The starting design was an antibody Fv directed at a response regulator from Pedobacter, possibly a single domain of that protein. All binding outcomes here rest on computed assessments of predicted structures, and nothing was measured. Residues are numbered sequentially along each chain, not by an antibody scheme.

Target: MKKNIYVVEDNDDIRELVHYLLESEGYEVEAFANVSDFEQKFELIKPDALVLDIMLPDGNGMDLCNKIKANASTENMPILLMSANTNALYINKKSTANDFISKPFDIDEFVQKVAKILA

Starting design: VH: EVQLQQSGAELVKPGASVKLSCTASGFRVELLHFHWVKQRPEKGLEWIGRIALLIGRTKYDPKFQDKATITADTSSNTAYLQLSSLTSEDTAVYYCAGSLFGTIEYWGQGTTLTVSS VL: DIQMTQSPASLSASVGETVTITCRASGNVGFSVAWYQQKQGKSPQLLVYNADFLADGVPSRFSGSGSGTQYSLKINSLQPEDFGSYYCQHSLYSVRTFGGGTKLEIK

In silico complex, binder last:
């Protein structure tokens, strides 16, 4: 059965690219432009992994990641954070995410990081 | 290095159509979004629209939706801008530009279009 | 669709001065703002992306800042090669807009 990935990314062009790249790797993908739409679906159906942008129009993806990881029922959810700002030390210190990638990213690195957190 | 090479200058009559081209070369150009940008003499930059080369999807500024048609040929990494029903208001330099992650980073040299009786 | 309001439309300054150009978006564009320089008769060139990152080869006297709806480009200690036109653009949504431009001229 295909692995299912939710993507939360507000930038239309990046969201479209990420959706396409992950589908090309054989994943089933659902992409959201905001936290609200993501949470509505997430309450009903959990994916195998999340790819979250930190800066979202109605929330902060790092805070969302930390909230998901703090809940016992979802604490093992694999999460990759994406950021337009590249302060990796800050993100590593403040985040419970499995991994992080800066935008713009190397596409092979992105695909490899997603595969790694699902392993 | 990504480079965008545009077709040459055009002189056309009102009412005609024209098709401009832009060919990308360099690293991973199949992932580019191609953008077209208009600049009339002594005026600013106007975004016309773009095509996602890999996906084939287009988006337009509504003001150009009935004027411009953007297409692409993925086998040659080439985007096209077709302008219809030309008037003197279409006289401008047309830039091809490229983005990978939302931000336009690469620019062609521009194509001058002159619409004259 | 988002409109980008850029000011001033023109600016005269001397070599060595510091100038600031601003851009206001009609809605929140996050950090998805770029700044372009266009010299007379040339194509635009990327200066700043994602609000405050310098493109490769851009001198450190240029800096970008901002978030949400308000963005600025600052040029410290102007050099003769800095005169020309400057444009902001958002890249968050699929329909893009440029600011109206700022023509920076030598005083």
């Amino acid at each position: 059965m295909k692995k299912n990935i939710y993507v939360v990314e507000d930038n239309d062009d990046i969201r479209e690219l990420v959706h396409y790249l992950l589908e090309s790797e054989g994943y089933e993908v659902e992409a959201f432009a905001n936290v609200s739409d993501f949470e509505q679906k997430f309450e009903l159906i959990k994916p195998d992994a999340l790819v979250l942008d930190i800066m979202l129009p109605d929330g902060n993806g790092m805070d969302l990641c930390n909230k998901i990881k703090a809940n016992a029922s979802t604490e093992n959810m694999p999460i990759l954070l994406m950021s337009a700002n590249t302060n990796a030390l800050y993100i590593n210190k403040k985040s419970t995410a499995n991994d992080f990638i800066s935008k713009p990213f190397d596409i092979d690195e992105f695909v490899q990081k997603v595969a790694k957190i699902l392993a | 290095e990504v480079q965008l090479q545009q077709s040459g200058a055009e002189l056309v009559k009102p009412g005609a159509s024209v098709k401009l081209s832009c060919t990308a070369s360099g690293f991973r150009v199949e992932l580019l979004h191609f953008h077209w940008v208009k600049q009339r003499p002594e005026k600013g930059l106007e975004w016309i629209g773009r095509i996602a080369l890999l996906i084939g999807r287009t988006k337009y500024d509504p003001k150009f939706q009935d004027k411009a048609t953007i297409t692409a040929d993925t086998s040659s990494n080439t985007a096209y801008l077709q302008l219809s029903s030309l008037t003197s208001e279409d006289t401008a330099v047309y830039y091809c530009a490229g983005s990978l992650f939302g931000t336009i980073e690469y620019w062609g040299q521009g194509t001058t279009l002159t619409v004259s009786s | 669709d988002i409109q980008m309001t850029q000011s001033p439309a023109s600016l005269s300054a001397s070599v060595g001065e510091t100038v600031t150009i601003t851009c206001r978006a009609s809605g929140n564009v996050g950090f998805s703002v770029a700044w372009y320089q266009q010299k007379q008769g040339k194509s635009p060139q990327l200066l700043v992306y994602n609000a405050d990152f310098l493109a490769d080869g851009v001198p450190s006297r240029f800096s970008g800042s901002g978030s949400g709806t308000q963005y600025s480009l600052k040029i410290n200690s102007l050099q003769p090669e800095d005169f020309g036109s400057y444009y902001c653009q958002h890249s968050l949504y699929s329909v893009r807009t440029f600011g109206g431009g700022t023509k920076l001229e030598i005083k």

The heavy chain lay against the target helix carrying Asp13, Glu16, Leu17 and Tyr20, and reached across to the target's Pro104–Asp108 stretch. The light chain met the target around Asp10, Asn11 and Asp12, with outlying contacts at Met55 and Asn85. Each step mutated the current lead, initially this design, and was compared with it.

## Step 1: heavy-chain 31

Heavy-chain Leu31Phe replaced a CDR-H1 leucine that rested against target Ile107. Taken on its own, it appeared to disfavor predicted binding and was dropped. The phenylalanine met the same isoleucine and found no new partner, suggesting that extra bulk was unhelpful here.

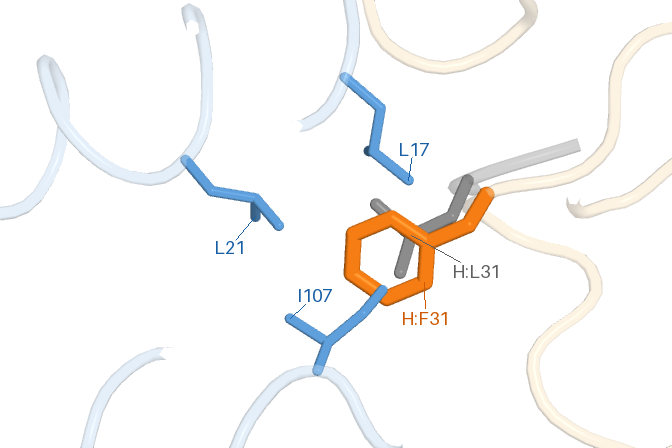
Heavy-chain Leu31Phe near target Leu17, Leu21 and Ile107, with the old side chain gray, the new one orange and target residues blue. Only one of the repeated predictions is pictured each time, with dashes for its possible hydrogen bonds; the text follows the consensus of the predictions, so the two can differ.

## Step 2: light-chain 92

Light-chain Leu92Tyr altered a CDR-L3 residue that touched target Asp10 and Asn11 and formed a backbone-to-backbone hydrogen bond with Asp12. Once it was made, the modelled interaction was undermined, so leucine stayed. Tyrosine kept the backbone bond and the Asp10 contact but lost Asn11, perhaps because its rigid ring fitted the loop less closely.

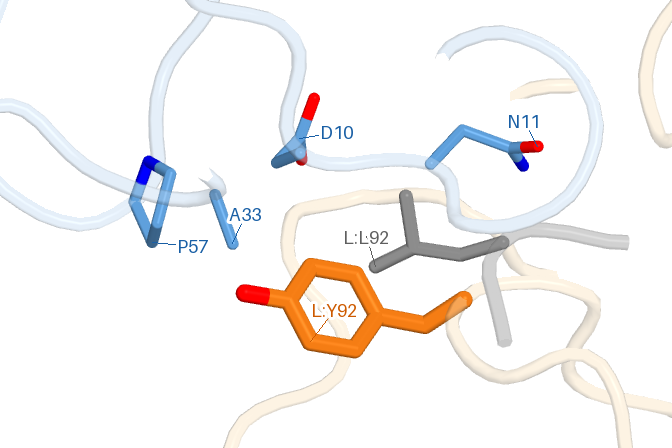
Light-chain Leu92Tyr beside target Asp10 and Asn11.

## Step 3: heavy-chain 101 and light-chain 92

Heavy-chain Phe101Leu + light-chain Leu92Lys changed both CDR3 loops. Phe101 had nestled among target Ile14, Leu17, Pro104 and Phe105, while Leu92 lay along target residues 10–12. Binding was evaluated computationally, and the pair hurt it badly. The Fv could not be placed reliably, and this discarded variant could not show which mutation was responsible.

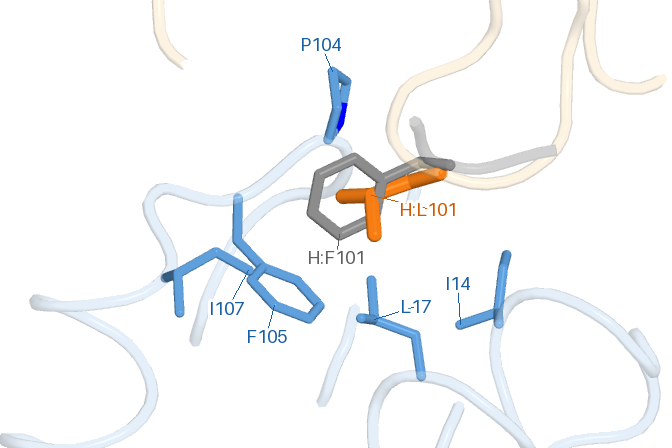
Heavy-chain Phe101Leu among target Ile14, Leu17, Pro104 and Phe105.

## Step 4: heavy-chain 53

Heavy-chain Leu53His changed a CDR-H2 residue with no consistent target contact. With it applied, binding was expected to weaken sharply, and it was not kept. The binding position became uncertain. Direct contacts did not explain this, though the leucine may have supported the loop's shape.

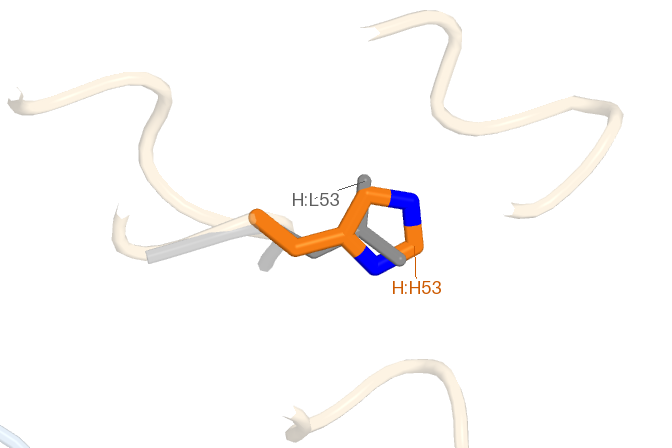
Heavy-chain Leu53His, with no target residue near enough to draw.

## Step 5: heavy-chain 101 and light-chain 94

Heavy-chain Phe101Leu + light-chain Ser94Gln combined the removal of the ring from the target's hydrophobic patch with a change to a serine whose backbone hydrogen-bonded to target Asp12. The predicted affinity trailed far behind the current lead's, and both were dropped. No dependable arrangement emerged, leaving the glutamine's own effect unknown.

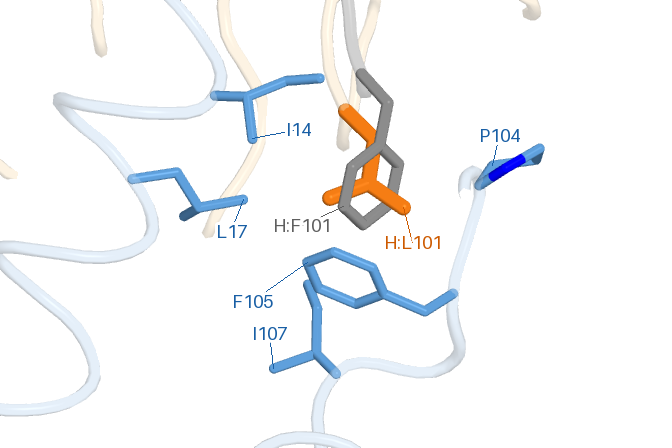
Heavy-chain Phe101Leu with target Ile14, Leu17, Pro104 and Phe105.

## Step 6: heavy-chain 54 and 101

Heavy-chain Leu54Pro + Phe101Trp replaced a leucine lying against target Tyr20 and the phenylalanine in the hydrophobic patch. Together, they appeared to strongly disfavor computed binding and were set aside. The complex was again poorly defined. Proline might have distorted CDR-H2, or tryptophan might have been too large.

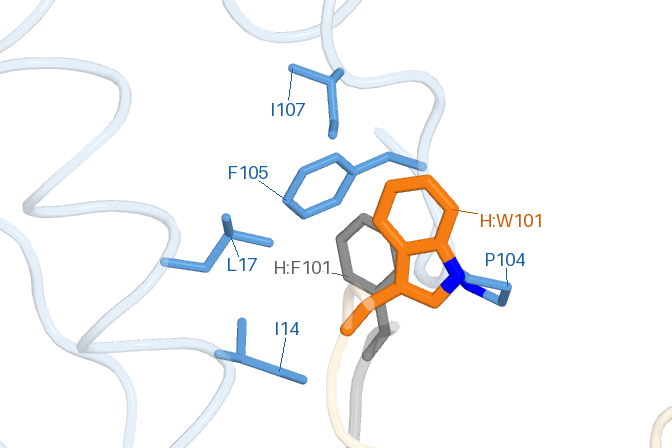
Heavy-chain Phe101Trp among target Ile14, Leu17, Pro104 and Phe105.

## Step 7: heavy-chain 101

Heavy-chain Phe101Leu was made alone, changing the side chain that touched target Ile14, Leu17, Pro104 and Phe105. The modelled interaction was severely undermined, and phenylalanine stayed. With no trustworthy placement, this mutation was enough to account for steps 3 and 5. In this design, branched leucine apparently could not stand in for the flat ring, despite also being hydrophobic.

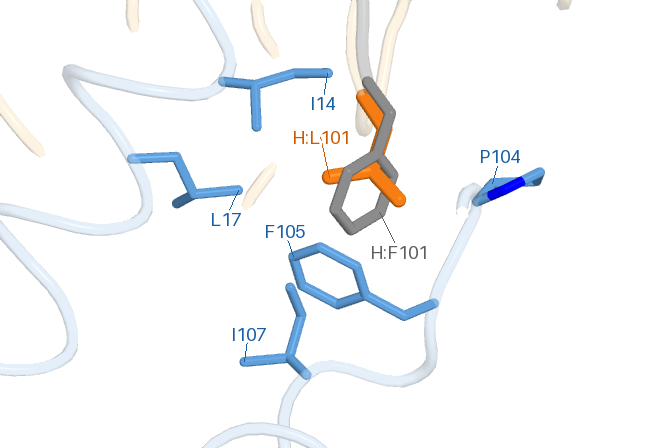
Heavy-chain Phe101Leu facing target Ile14, Leu17, Pro104 and Phe105.

## Step 8: heavy-chain 102

Heavy-chain Gly102Ala added a methyl group to a CDR-H3 residue that only grazed target Asp13. It neither helped nor hurt predicted binding and was not adopted. The alanine reached target Ile14, but the added surface was probably too small to matter.

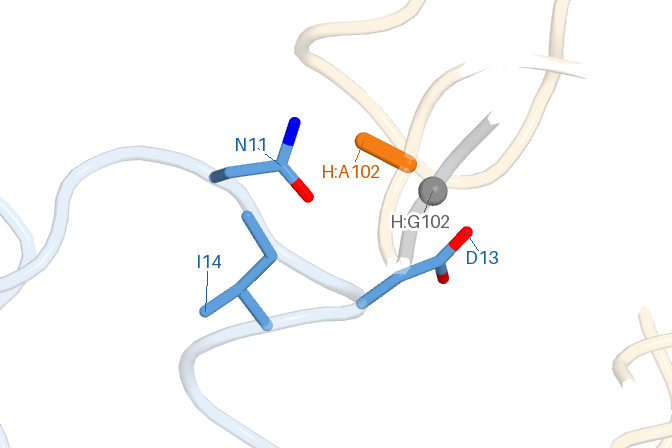
Heavy-chain Gly102Ala near target Asn11, Asp13 and Ile14.

## Step 9: heavy-chain 28

Heavy-chain Arg28Leu replaced a CDR-H1 arginine that formed a salt bridge with target Asp108. With it applied, binding was expected to strengthen, and the variant became the current lead. Leucine settled against target Pro104, Phe105 and Asp106. Covering this partly nonpolar loop was probably worth more than the ion pair, which had to compete with water.

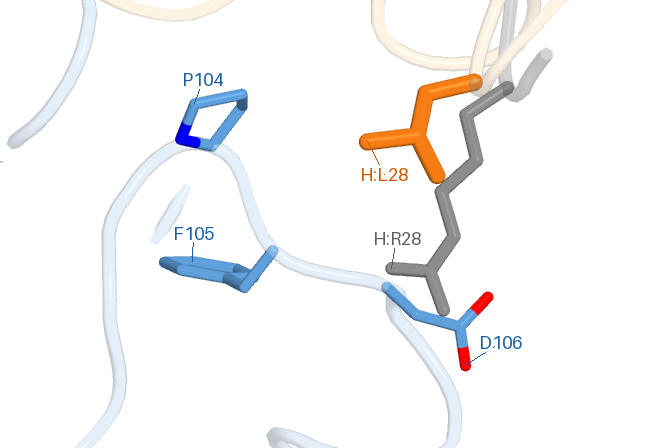
Heavy-chain Arg28Leu near target Pro104, Phe105 and Asp106, with the old binder overlaid on the new pose.

## Step 10: heavy-chain 30 and 57

Heavy-chain Glu30Arg + Arg57Thr changed a glutamate close to the like charge of target Asp106 and an arginine that lay against and salt-bridged target Glu16. The predicted affinity far exceeded the current lead's, and both were carried forward. Arg30 had no consistent partner, Thr57 touched and hydrogen-bonded to target Glu16, and heavy-chain Ile55 gained contact with target Leu17. Relief of charge repulsion and a closer CDR-H2 fit were both plausible, but neither mutation was tested alone.

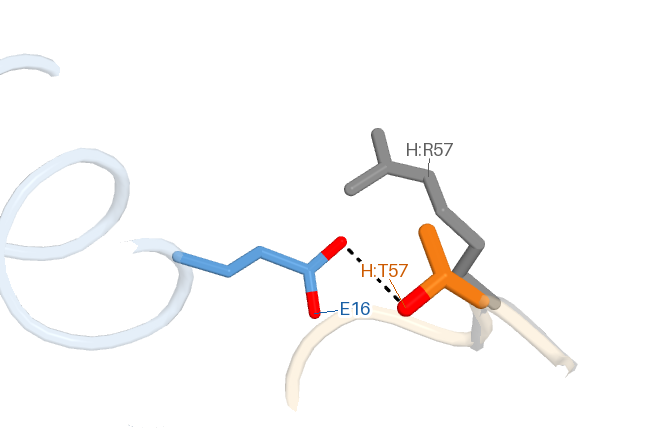
Heavy-chain Arg57Thr beside target Glu16.

## Step 11: light-chain 32

Light-chain Ser32Asn lengthened a CDR-L1 residue that had no regular contact with the target. Taken on its own, it appeared neutral for modelled binding, so serine stayed. Asparagine hydrogen-bonded to target Asp10 and Asn11, but those bonds may merely have replaced ones to water.

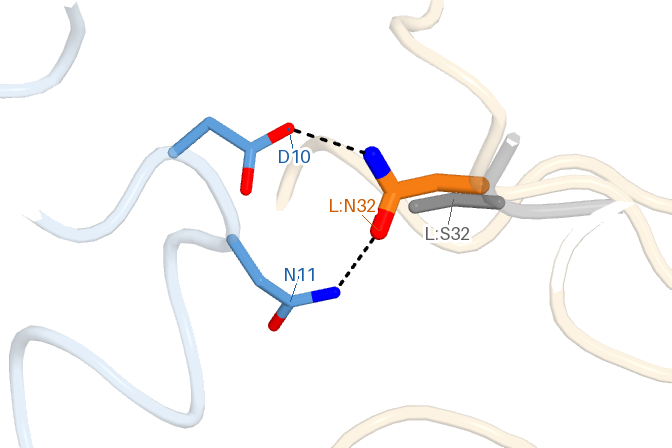
Light-chain Ser32Asn beside target Asp10 and Asn11.

## Step 12: heavy-chain 50

Heavy-chain Arg50Tyr replaced the CDR-H2 arginine that salt-bridged target Asp13 and Glu16. Once it was made, the computed interaction was greatly undermined, and arginine was retained. Tyrosine touched and hydrogen-bonded to Asp13 but missed Glu16, while heavy-chain Leu28 lost target Pro104. A neutral hydroxyl was probably a poor substitute for a positive charge between two carboxylates.

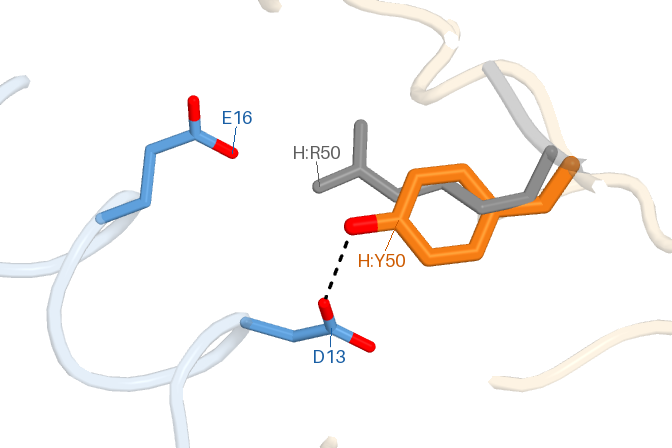
Heavy-chain Arg50Tyr beside target Asp13 and Glu16.

## Step 13: heavy-chain 54 and 101

Heavy-chain Leu54Ile + Phe101Asn changed the leucine against target Tyr20 and the phenylalanine, which now touched target Lys103 as well as the hydrophobic patch. The pair neither helped nor hurt predicted binding and was not adopted. Ile54 only brushed target Leu17, Tyr20, Leu21 and Ile107, and Asn101 kept just Lys103. The contacts did not explain this tolerance, given step 7. The mutations gained since then may have reduced reliance on the ring.

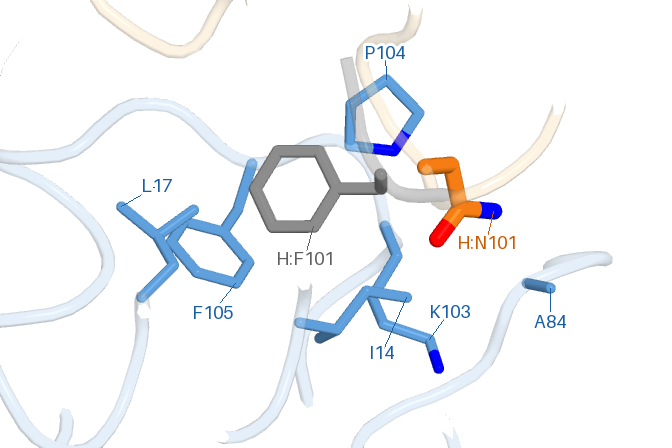
Heavy-chain Phe101Asn near target Ile14, Leu17, Lys103, Pro104 and Phe105.

## Step 14: heavy-chain 100 and light-chain 92

Heavy-chain Leu100Tyr + light-chain Leu92Tyr replaced a leucine skimming target Pro104 and another that touched target Asp10 and bonded to the Asp12 backbone. With both applied, binding was expected to weaken greatly, and neither was kept. Tyr100 only grazed target Leu17, while Tyr92 touched and hydrogen-bonded to Asp10 but lost the backbone bond. Heavy-chain Leu28 lost target Pro104, and heavy-chain Leu31 and Ile55 lost target Leu17, suggesting that the added bulk shifted the Fv.

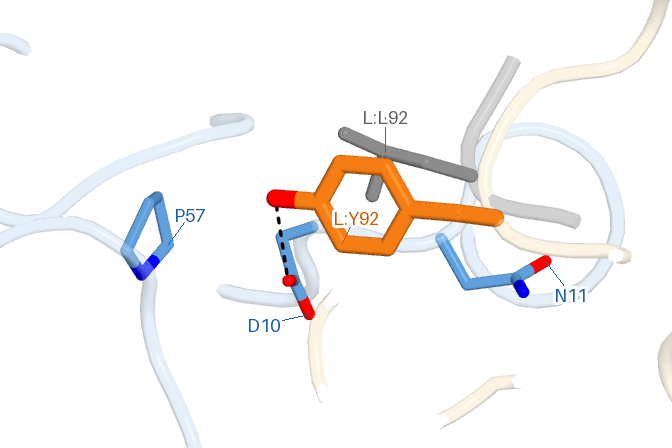
Light-chain Leu92Tyr near target Asp10, Asn11 and Pro57.

## Step 15: heavy-chain 31 and 33

Heavy-chain Leu31Ala + His33Phe changed a leucine touching target Leu17 and Ile107 and a histidine resting on target Asp13. The predicted affinity exceeded the current lead's, and both were carried forward. Ala31 made only glancing contact, whereas Phe33 covered target Asp13 and Leu17. Heavy-chain Arg30 gained a salt bridge to target Asp108, although heavy-chain Thr57 lay less closely against target Glu16. Moving bulk from position 31 to 33 may have let CDR-H1 settle better, but the two effects could not be separated.

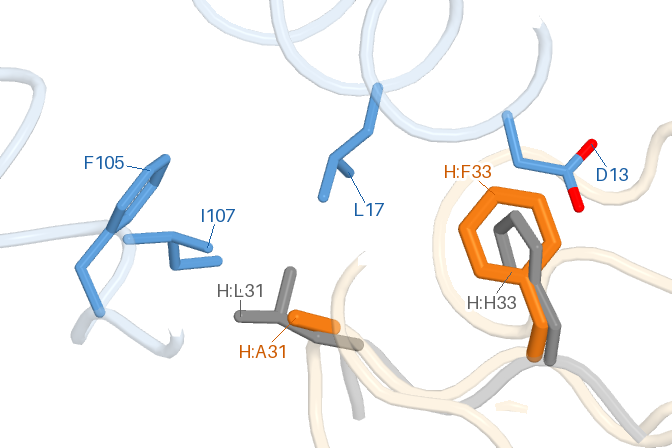
Heavy-chain Leu31Ala + His33Phe near target Asp13, Leu17, Phe105 and Ile107.

## Step 16: heavy-chain 33 and light-chain 96

Heavy-chain Phe33Ile + light-chain Arg96Glu replaced the ring over target Asp13 and Leu17 and an arginine that salt-bridged the same aspartate. Together, they appeared to strongly disfavor modelled binding and were dropped. Ile33 kept Asp13 but lost Leu17, and Glu96 put a negative charge beside Asp13. Heavy-chain Thr57 regained its close contact with target Glu16. Repulsion and lost hydrophobic contact could both have contributed.

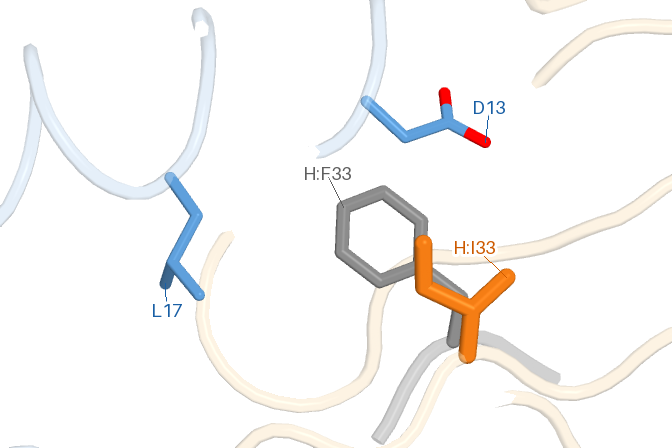
Heavy-chain Phe33Ile beside target Asp13 and Leu17.

## The final design and the target's preferences

The best design came from step 15 and carried heavy-chain Arg28Leu + Glu30Arg + Leu31Ala + His33Phe + Arg57Thr, with the light chain unchanged. Its interface was confidently modelled, and its predicted binding was far better than the starting design's.

Final design: VH: EVQLQQSGAELVKPGASVKLSCTASGFLVRALFFHWVKQRPEKGLEWIGRIALLIGTTKYDPKFQDKATITADTSSNTAYLQLSSLTSEDTAVYYCAGSLFGTIEYWGQGTTLTVSS VL: DIQMTQSPASLSASVGETVTITCRASGNVGFSVAWYQQKQGKSPQLLVYNADFLADGVPSRFSGSGSGTQYSLKINSLQPEDFGSYYCQHSLYSVRTFGGGTKLEIK

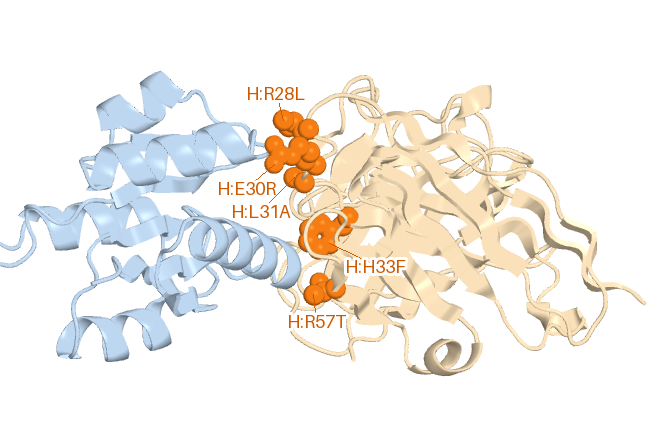
The whole final complex, with the target pale blue, the binder pale orange and side chains that differ from the start as orange spheres.

The predictions favored positive charge at the target's acidic center, with heavy-chain Arg50 bridging Asp13 and Glu16 and light-chain Arg96 also meeting Asp13. At the edge, they favored heavy-chain Arg30, facing target Asp108, together with a small polar Thr57 at target Glu16. Light-chain residues 91, 92 and 94 held target Asn11 and Asp12 through backbone hydrogen bonds, with leucine preferred to tyrosine at 92.

The target's nonpolar surface called for well-fitted hydrophobic side chains from the heavy chain: Leu28 on the Pro104 loop, Phe33 over Leu17 paired with a small Ala31, and Leu54 and Ile55 against Tyr20. Heavy-chain Phe101 covered the patch around target Ile14 and Phe105, although asparagine was tolerated there alongside Ile54 in a later lead.

The predictions argued against acidic side chains near the target's aspartates, loss of the heavy-chain Arg50 charge, and phenylalanine at 31, histidine at 53 or leucine at 101 in that chain. Extra contacts from heavy-chain 102 or light-chain 32 brought no predicted gain.